Nanobody design against a Bacteroides BACON domain

The target is a BACON domain-containing protein from Bacteroides, and the sequence used here may represent just one domain of it.

Target sequence: MTVAPSSLNFTSAADNTGKTITATTKESAVSASSTETWCKTSVSGKVVTVKVIENSGASARTATVNISTASEFGSVKVTQEGTTI

The binder is a nanobody, a single antibody domain of 126 residues with three binding loops, CDR1 to CDR3.

Starting design: QVQLVESGGGPVEAGGSLRLSCAASGRIDSNHLMAWFRQAPGKEREFLSVLFWGDGTTSIADSVKGRFTMSRDPAKITVYLQMNGLKPEDTAVYYCAAVRVTGSLTRTLLTLFDDWGQGTQVTVSS

Structure prediction before any mutation:
Amino acid sequence: MTVAPSSLNFTSAADNTGKTITATTKESAVSASSTETWCKTSVSGKVVTVKVIENSGASARTATVNISTASEFGSVKVTQEGTTI
Amino acid sequence: QVQLVESGGGPVEAGGSLRLSCAASGRIDSNHLMAWFRQAPGKEREFLSVLFWGDGTTSIADSVKGRFTMSRDPAKITVYLQMNGLKPEDTAVYYCAAVRVTGSLTRTLLTLFDDWGQGTQVTVSS
């Protein structure tokens, strides 16, 4: 399995539309999870949509989005900027 | 390092149910994945289910979908495998596994996990 893009970047603002990660796999669907409550995932088939809440802090923050099938695994780093930029 | 202790295996009649438990000791955080595997005599190790500790999301292998369910108790740092409608072909040693993942990577689920329990035997009689 491959995942694209291999990383996502967000501004400090909330993104309720989201950015997508597409898995290339023989399987029909994937599962996804996030390591952080501010970084939310939803899945449709092989497409993972990542949404973020506003980062009111000054510093950038990171999360990992984990994506799996019955036999395959991929992870994607998510970075959200702080508000002072 | 995570230490894993499986329990709940044993003999069961076909059509029956079992719930396996895997208690983790050591530090488990949102970057951890926990999984169930099995290995029947003369067969390769088979992935069954993974649970993402960060949000509790689970994924299950197609071969056992609708019969097996993975869950957790975060307070006890324990994962479960509920097995229903058991068949003689479910006879195997069942393993709990764990790994901590940060950053970007891709792997097979068979090669992903670092920490393994000793396994618990499930024997399904016809």

The site lies mostly on the target's strands, around Ser33 and Ser34, Thr62 to Ser68 and Glu72 to Lys77, with loop residues such as Thr35, Ala70 and Ser71 at its margins. At the start, the binder's CDR1 and CDR2 sit near the target's Ser33 to Thr35, while CDR3 runs alongside Ala70 to Lys77. Residues are numbered sequentially along each chain, so the nanobody's numbers do not follow a standard antibody scheme.

All the structures and binding effects described here are computer predictions, and none is a laboratory measurement. Each candidate carries one or two swaps and is compared with the baseline, the best design up to that point.

1. With phenylalanine in place of Leu112 in the binder's CDR3, the modelled interface deteriorates sharply. The leucine rests against the target's Phe73, whereas the new candidate cannot be placed on the target with confidence. Both side chains are hydrophobic, so the problem may be shape, with a broad, rigid ring failing to fit where leucine does. The starting design remains the baseline.

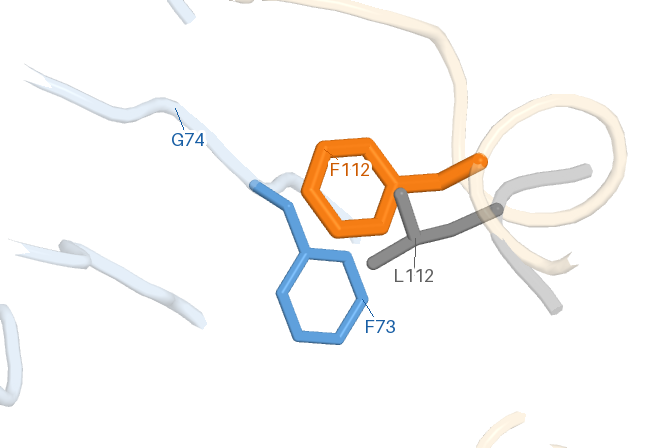
Phenylalanine in place of the binder's Leu112, near the target's Phe73 and Gly74, with the old side chain in gray, the new one in orange and target residues in blue. Here and below, any dashes link polar atoms that lie close in one sampled model; some don't hold up in repeat predictions, and the text doesn't count them.

2. Glycine in place of Ser59, in the binder's CDR2, is predicted to diminish binding. The serine only grazes the target's Ser31, Ser68 and Thr69, and the glycine makes no consistent contact. Such faint contacts explain little, though glycine's flexibility might loosen this part of the binder. The swap is dropped.

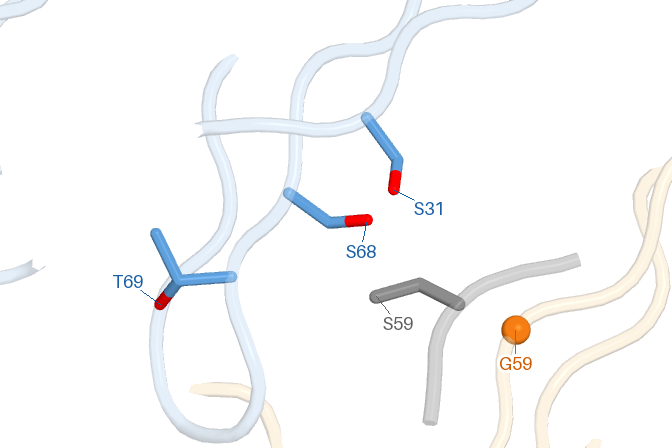
Glycine in place of the binder's Ser59, with the target's Ser31, Ser68 and Thr69.

3. Tryptophan goes in place of Leu109 in the binder's CDR3, and the modelled interface improves. The leucine lies against the target's Ala70, Ser71 and Glu72. Tryptophan spreads over Ser68, Ser71, Glu72 and Phe73, keeps the main-chain hydrogen bond with Ser71, and adds hydrogen bonds to the backbone of Thr69 and Ala70. A large ring system with a hydrogen-bond donor seems well suited to this turn in the target. Elsewhere, the binder's Ser104 settles against the target's Ser6, its Phe47 leaves the target's Ala70, and its Asp62 moves away from the like-charged Glu27 of the target. This candidate becomes the baseline.

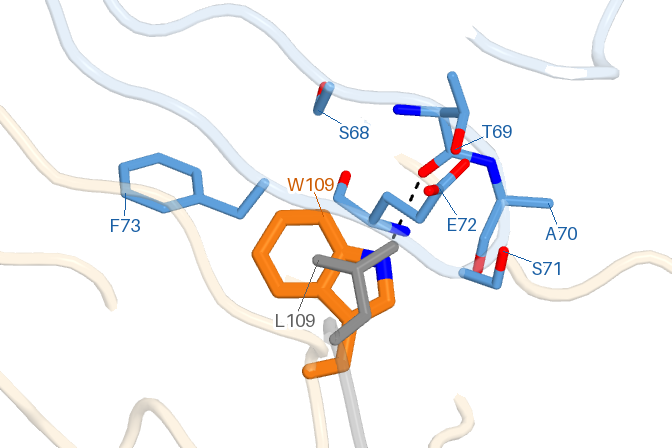
Tryptophan in place of the binder's Leu109, with the target's Ser68 through Phe73.

4. This candidate has leucine in place of Gly54 in the binder's CDR2 and isoleucine in place of Arg107 in CDR3, and the pair is predicted to diminish binding greatly. In the baseline, Gly54 brushes the target's Ser34 and Thr35, and Arg107 shares a main-chain hydrogen bond with the target's Phe73. After the swaps, no reliable binding arrangement emerges. Either change could be responsible, and neither is kept.

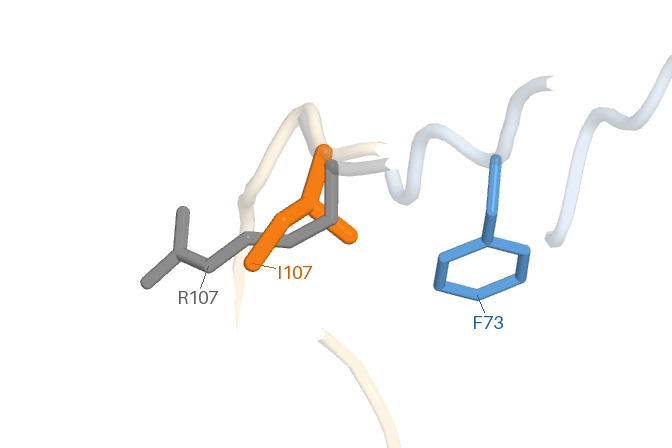
Isoleucine in place of the binder's Arg107, with the target's Phe73.

5. Lysine in place of the binder's Trp109 makes the modelled interface deteriorate severely. The tryptophan covers much of the target's Ser68 to Phe73 stretch, but with lysine the binder's position becomes uncertain. A positive charge might look attractive beside the target's Glu72, yet a thin, flexible chain probably cannot replace the nonpolar surface that tryptophan or even leucine supplies. Trp109 stays.

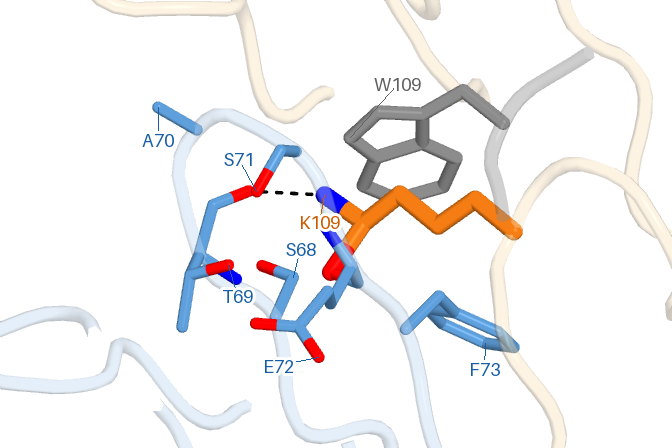
Lysine in place of the binder's Trp109, with the target's Ser68 through Phe73.

6. Phenylalanine in place of Met34, in the binder's CDR1, leaves predicted binding about the same. Neither residue makes steady contact with the target. This position usually points into a nanobody's core, which may simply accommodate either hydrophobic side chain. The baseline keeps its methionine.

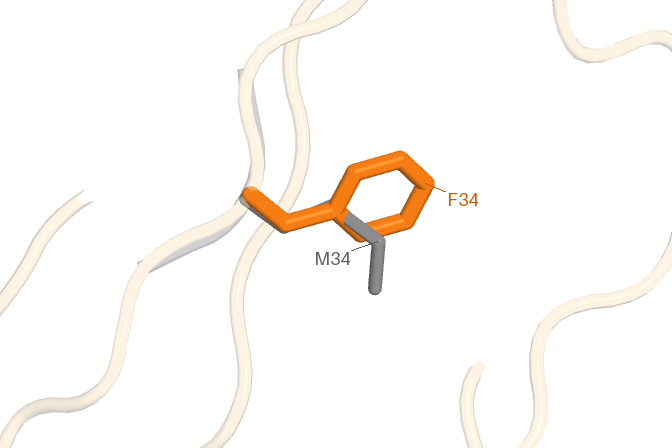
Phenylalanine in place of the binder's Met34, with no target residue close enough to be drawn.

7. With phenylalanine in place of Leu105 in the binder's CDR3, the modelled interface deteriorates. Both residues lean on the target's Phe73 and hydrogen-bond through their backbone to the target's Ser75, so the contacts do not explain the decline. One possibility is that the stiff ring fits the space less comfortably than an aliphatic chain. Leucine is retained.

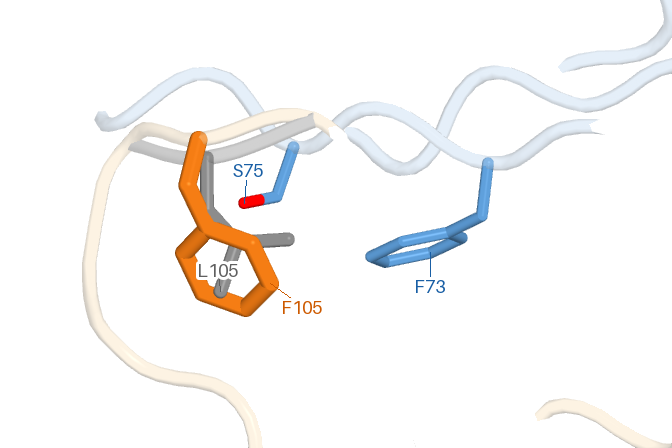
Phenylalanine in place of the binder's Leu105, with the target's Phe73 and Ser75.

8. Glycine in place of Arg107 and serine in place of Thr108, both in the binder's CDR3, are together predicted to diminish binding substantially. Position 107 keeps its main-chain bond with the target's Phe73, and position 108 stays in only light contact, now with Phe73 as well as Ser71. The binder's Phe47 and Thr57 gain contacts with the target's Ala70 and Ser33 respectively, while its Ser104 loses a hydrogen bond to the backbone of the target's Lys77. Trimming two neighbouring side chains may leave the loop less well supported, but their effects cannot be separated. Both swaps are discarded.

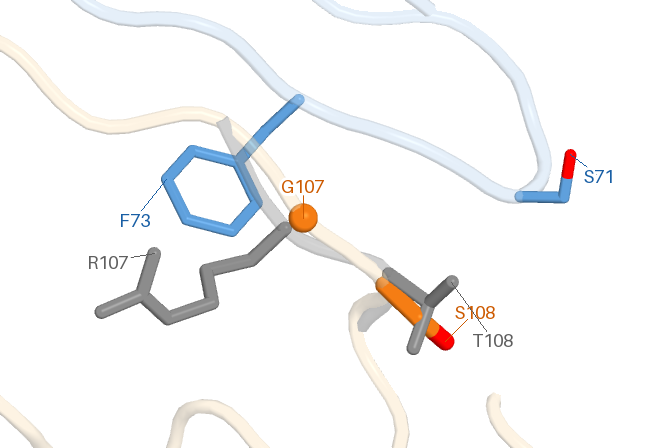
Glycine and serine in place of the binder's Arg107 and Thr108, with the target's Ser71 and Phe73.

9. Tyrosine in place of Gly54, in the binder's CDR2, leaves the modelled interface roughly level with the baseline. Where glycine hardly reaches the target's Ser34 and Thr35, tyrosine presses against both and hydrogen-bonds to Ser33. However, the binder's Ser30 no longer nestles against the target's Thr35, and its Phe52 loses contact with the target's Phe73, so gains and losses may cancel. There is evidently room for a large residue here, which suggests that bulk at position 54 is not enough to explain candidate 4. The baseline is unchanged.

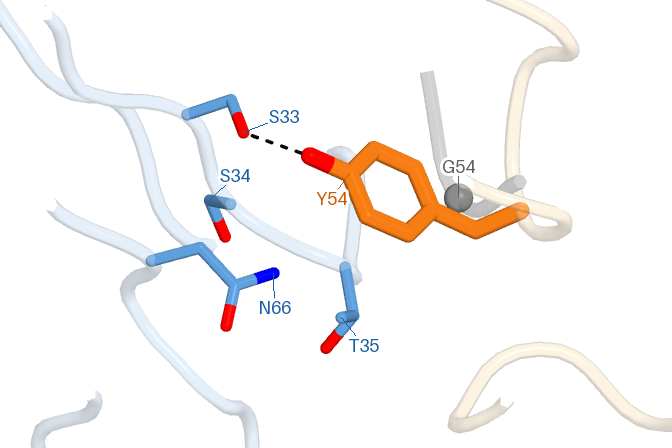
Tyrosine in place of the binder's Gly54, with the target's Ser33, Ser34, Thr35 and Asn66.

10. Serine in place of the binder's Leu112 is predicted to diminish binding drastically. The baseline's leucine meets the target's Phe73, and with this small polar residue no dependable complex is predicted. Taken with candidate 1, the result suggests that the position needs a hydrophobic side chain of about leucine's size and shape. Leu112 stays.

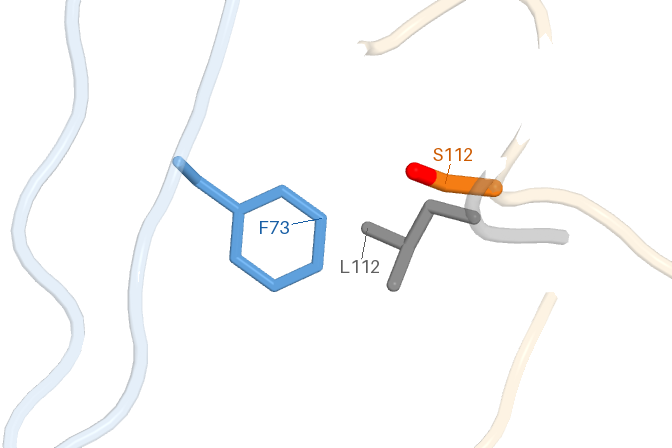
Serine in place of the binder's Leu112, with the target's Phe73.

11. When methionine goes in place of the binder's Leu105, predicted binding is essentially unchanged. The contact with the target's Phe73 and the backbone hydrogen bonds to Ser75 all persist. A flexible nonpolar chain appears able to stand in for leucine where the ring of candidate 7 does less well. With no gain, the swap is not carried forward.

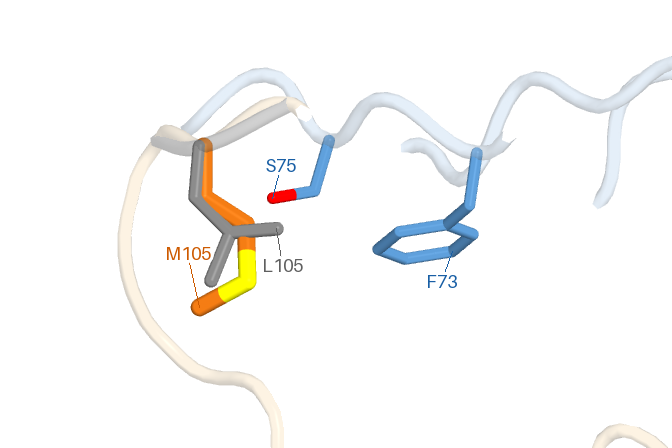
Methionine in place of the binder's Leu105, with the target's Phe73 and Ser75.

12. The binder's CDR3 takes serine in place of Thr106 and aspartate in place of Arg107, and the modelled interface deteriorates. Thr106 sits against the target's Gly74, whereas serine instead hydrogen-bonds to the backbone of the target's Met1. Aspartate preserves the main-chain bond with the target's Phe73 but reverses the charge at position 107. The lost packing, the new charge or both could matter, and the pair is set aside.

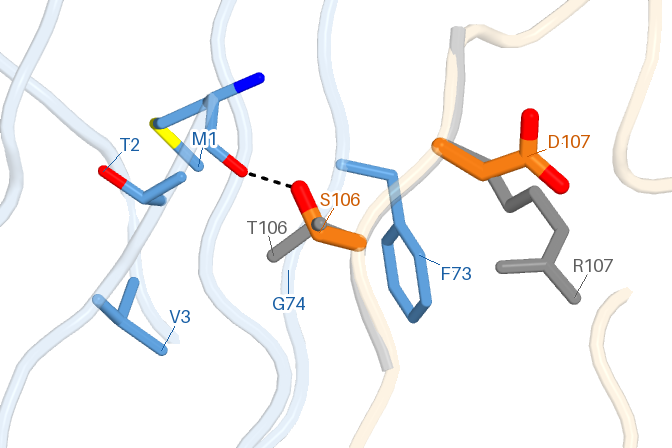
Serine and aspartate in place of the binder's Thr106 and Arg107, with the target's Met1 to Val3, Phe73 and Gly74.

13. Glycine in place of the binder's Thr106, on its own, is predicted to diminish binding. The snug contact with the target's Gly74 gives way to glancing ones with Met1, Phe73 and Gly74. Because Gly74 has no side chain, threonine may be useful for filling the space above it, a reading that also fits the serine in candidate 12. The baseline keeps Thr106.

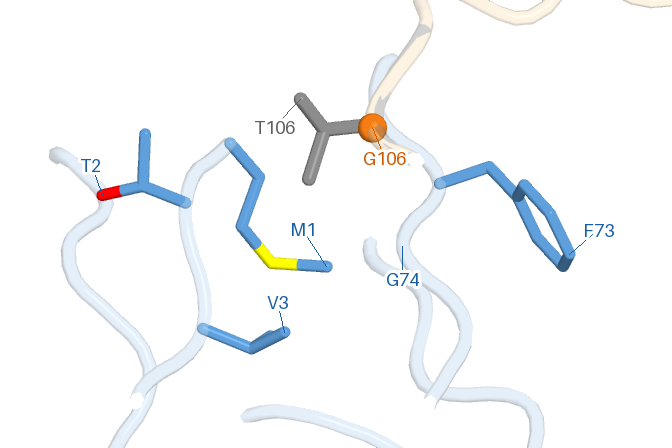
Glycine in place of the binder's Thr106, with the target's Met1 to Val3, Phe73 and Gly74.

14. With histidine in place of Ser30 in the binder's CDR1 and arginine in place of Trp109 in CDR3, the modelled interface deteriorates dramatically. Ser30 normally lies against the target's Thr35, and Trp109 against the turn leading to the target's Phe73, but this candidate has no trustworthy placement. The outcome echoes the lysine at position 109 and makes arginine a plausible cause, although histidine may contribute. Neither swap is adopted.

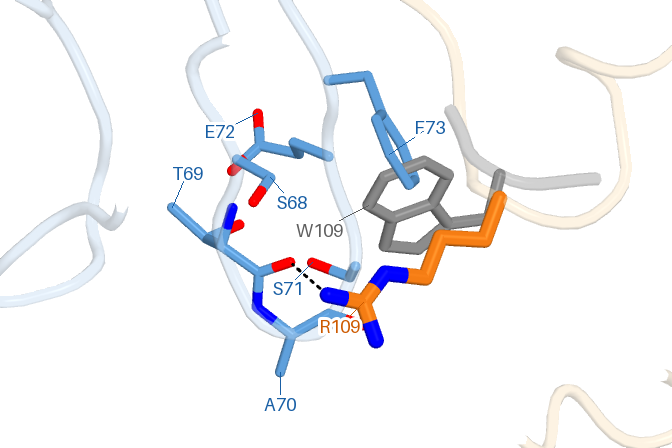
Arginine in place of the binder's Trp109, with the target's Ser68 through Phe73.

15. Alanine in place of Asp55 in the binder's CDR2, combined with threonine in place of Val101 in CDR3, is predicted to diminish binding. Asp55 fits against the target's Ser33, while alanine only skims Ser33 and Ser34. Val101 rests on the target's Phe73, while the similarly shaped but more polar threonine makes just faint contact with Thr64, Asn66 and Phe73. Both contacts loosen, so the loss cannot be assigned to either swap alone. The baseline stands.

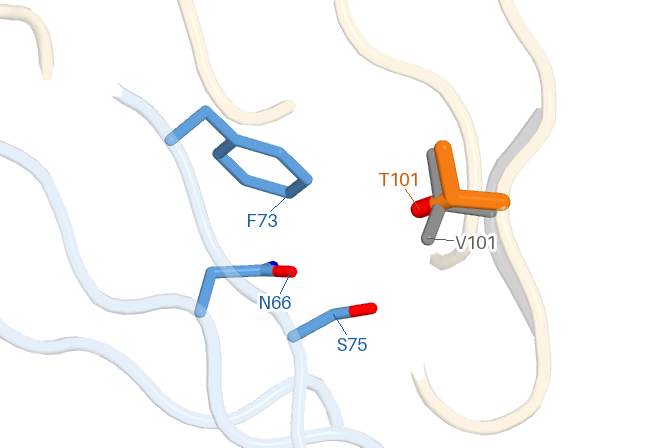
Threonine in place of the binder's Val101, with the target's Asn66, Phe73 and Ser75.

16. This candidate has tyrosine in place of Asn31 in the binder's CDR1 and asparagine in place of Leu110 in CDR3, and together they are predicted to boost binding. Asn31 scarcely reaches the target's Thr35 and Thr64. Tyrosine lies against both and hydrogen-bonds to the target's Glu36 and the backbone of Thr62, the kind of mixed surface that suits a ring tipped with a hydroxyl. Position 110 has no steady target contact before or after. The contacts point toward tyrosine, but neither swap is tested alone, so the gain belongs to the pair. Both enter the baseline.

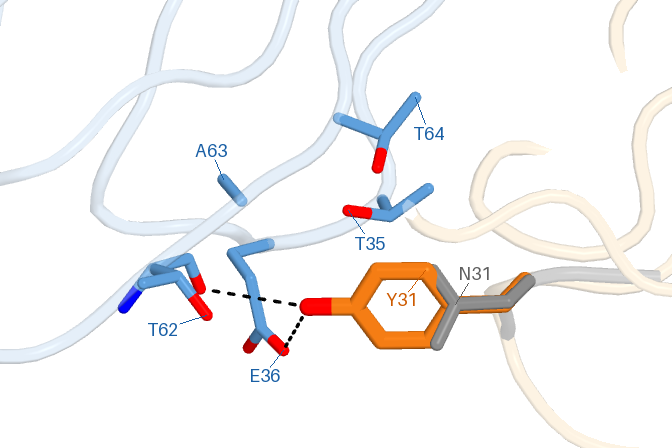
Tyrosine in place of the binder's Asn31, with the target's Thr35, Glu36 and Thr62 to Thr64.

Candidate 16 is the best design overall, differing from the start by Tyr31, Trp109 and Asn110. It is predicted to bind far better than the starting design, and its interface is modelled with confidence.

Final design: QVQLVESGGGPVEAGGSLRLSCAASGRIDSYHLMAWFRQAPGKEREFLSVLFWGDGTTSIADSVKGRFTMSRDPAKITVYLQMNGLKPEDTAVYYCAAVRVTGSLTRTWNTLFDDWGQGTQVTVSS

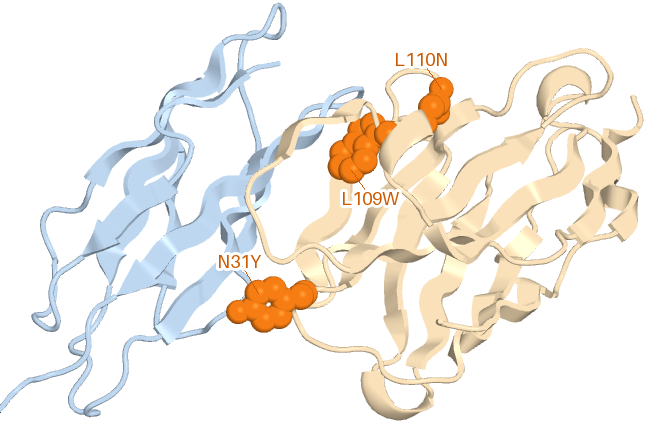
The whole final complex, with the target in pale blue, the binder in pale orange and the side chains that differ from the start as orange spheres.

The predictions favor a binder that surrounds the target's Phe73 with nonpolar side chains, supplied here by Leu33, Phe52, Val101, Leu105, Trp109 and Leu112. Each position has its own preference: leucine at 112, leucine or methionine at 105, and at 109 a tryptophan that both covers the target's turn and bonds to its backbone. They also favor keeping CDR3 aligned with the target's strand, with the binder's Gly103, Leu105 and Arg107 bonding through their backbone to the target's Ser75 and Phe73, and its Thr106 over the target's Gly74.

On the more polar patch around the target's Ser33 to Glu36 and Thr62 to Thr64, the favored design uses side chains that both pack and hydrogen-bond: Ser30, Tyr31 and Asp55, with Tyr31 assessed only alongside the distant Asn110.

The predictions argue against phenylalanine at binder positions 105 and 112, serine at 112, a long positive side chain at 109, and glycine at 59 or 106. Replacing Arg107 also looks risky, though it is only ever changed together with another residue. Extra bulk at 34 or 54 brings no predicted gain, and new contacts seem to be worth little when they displace existing ones.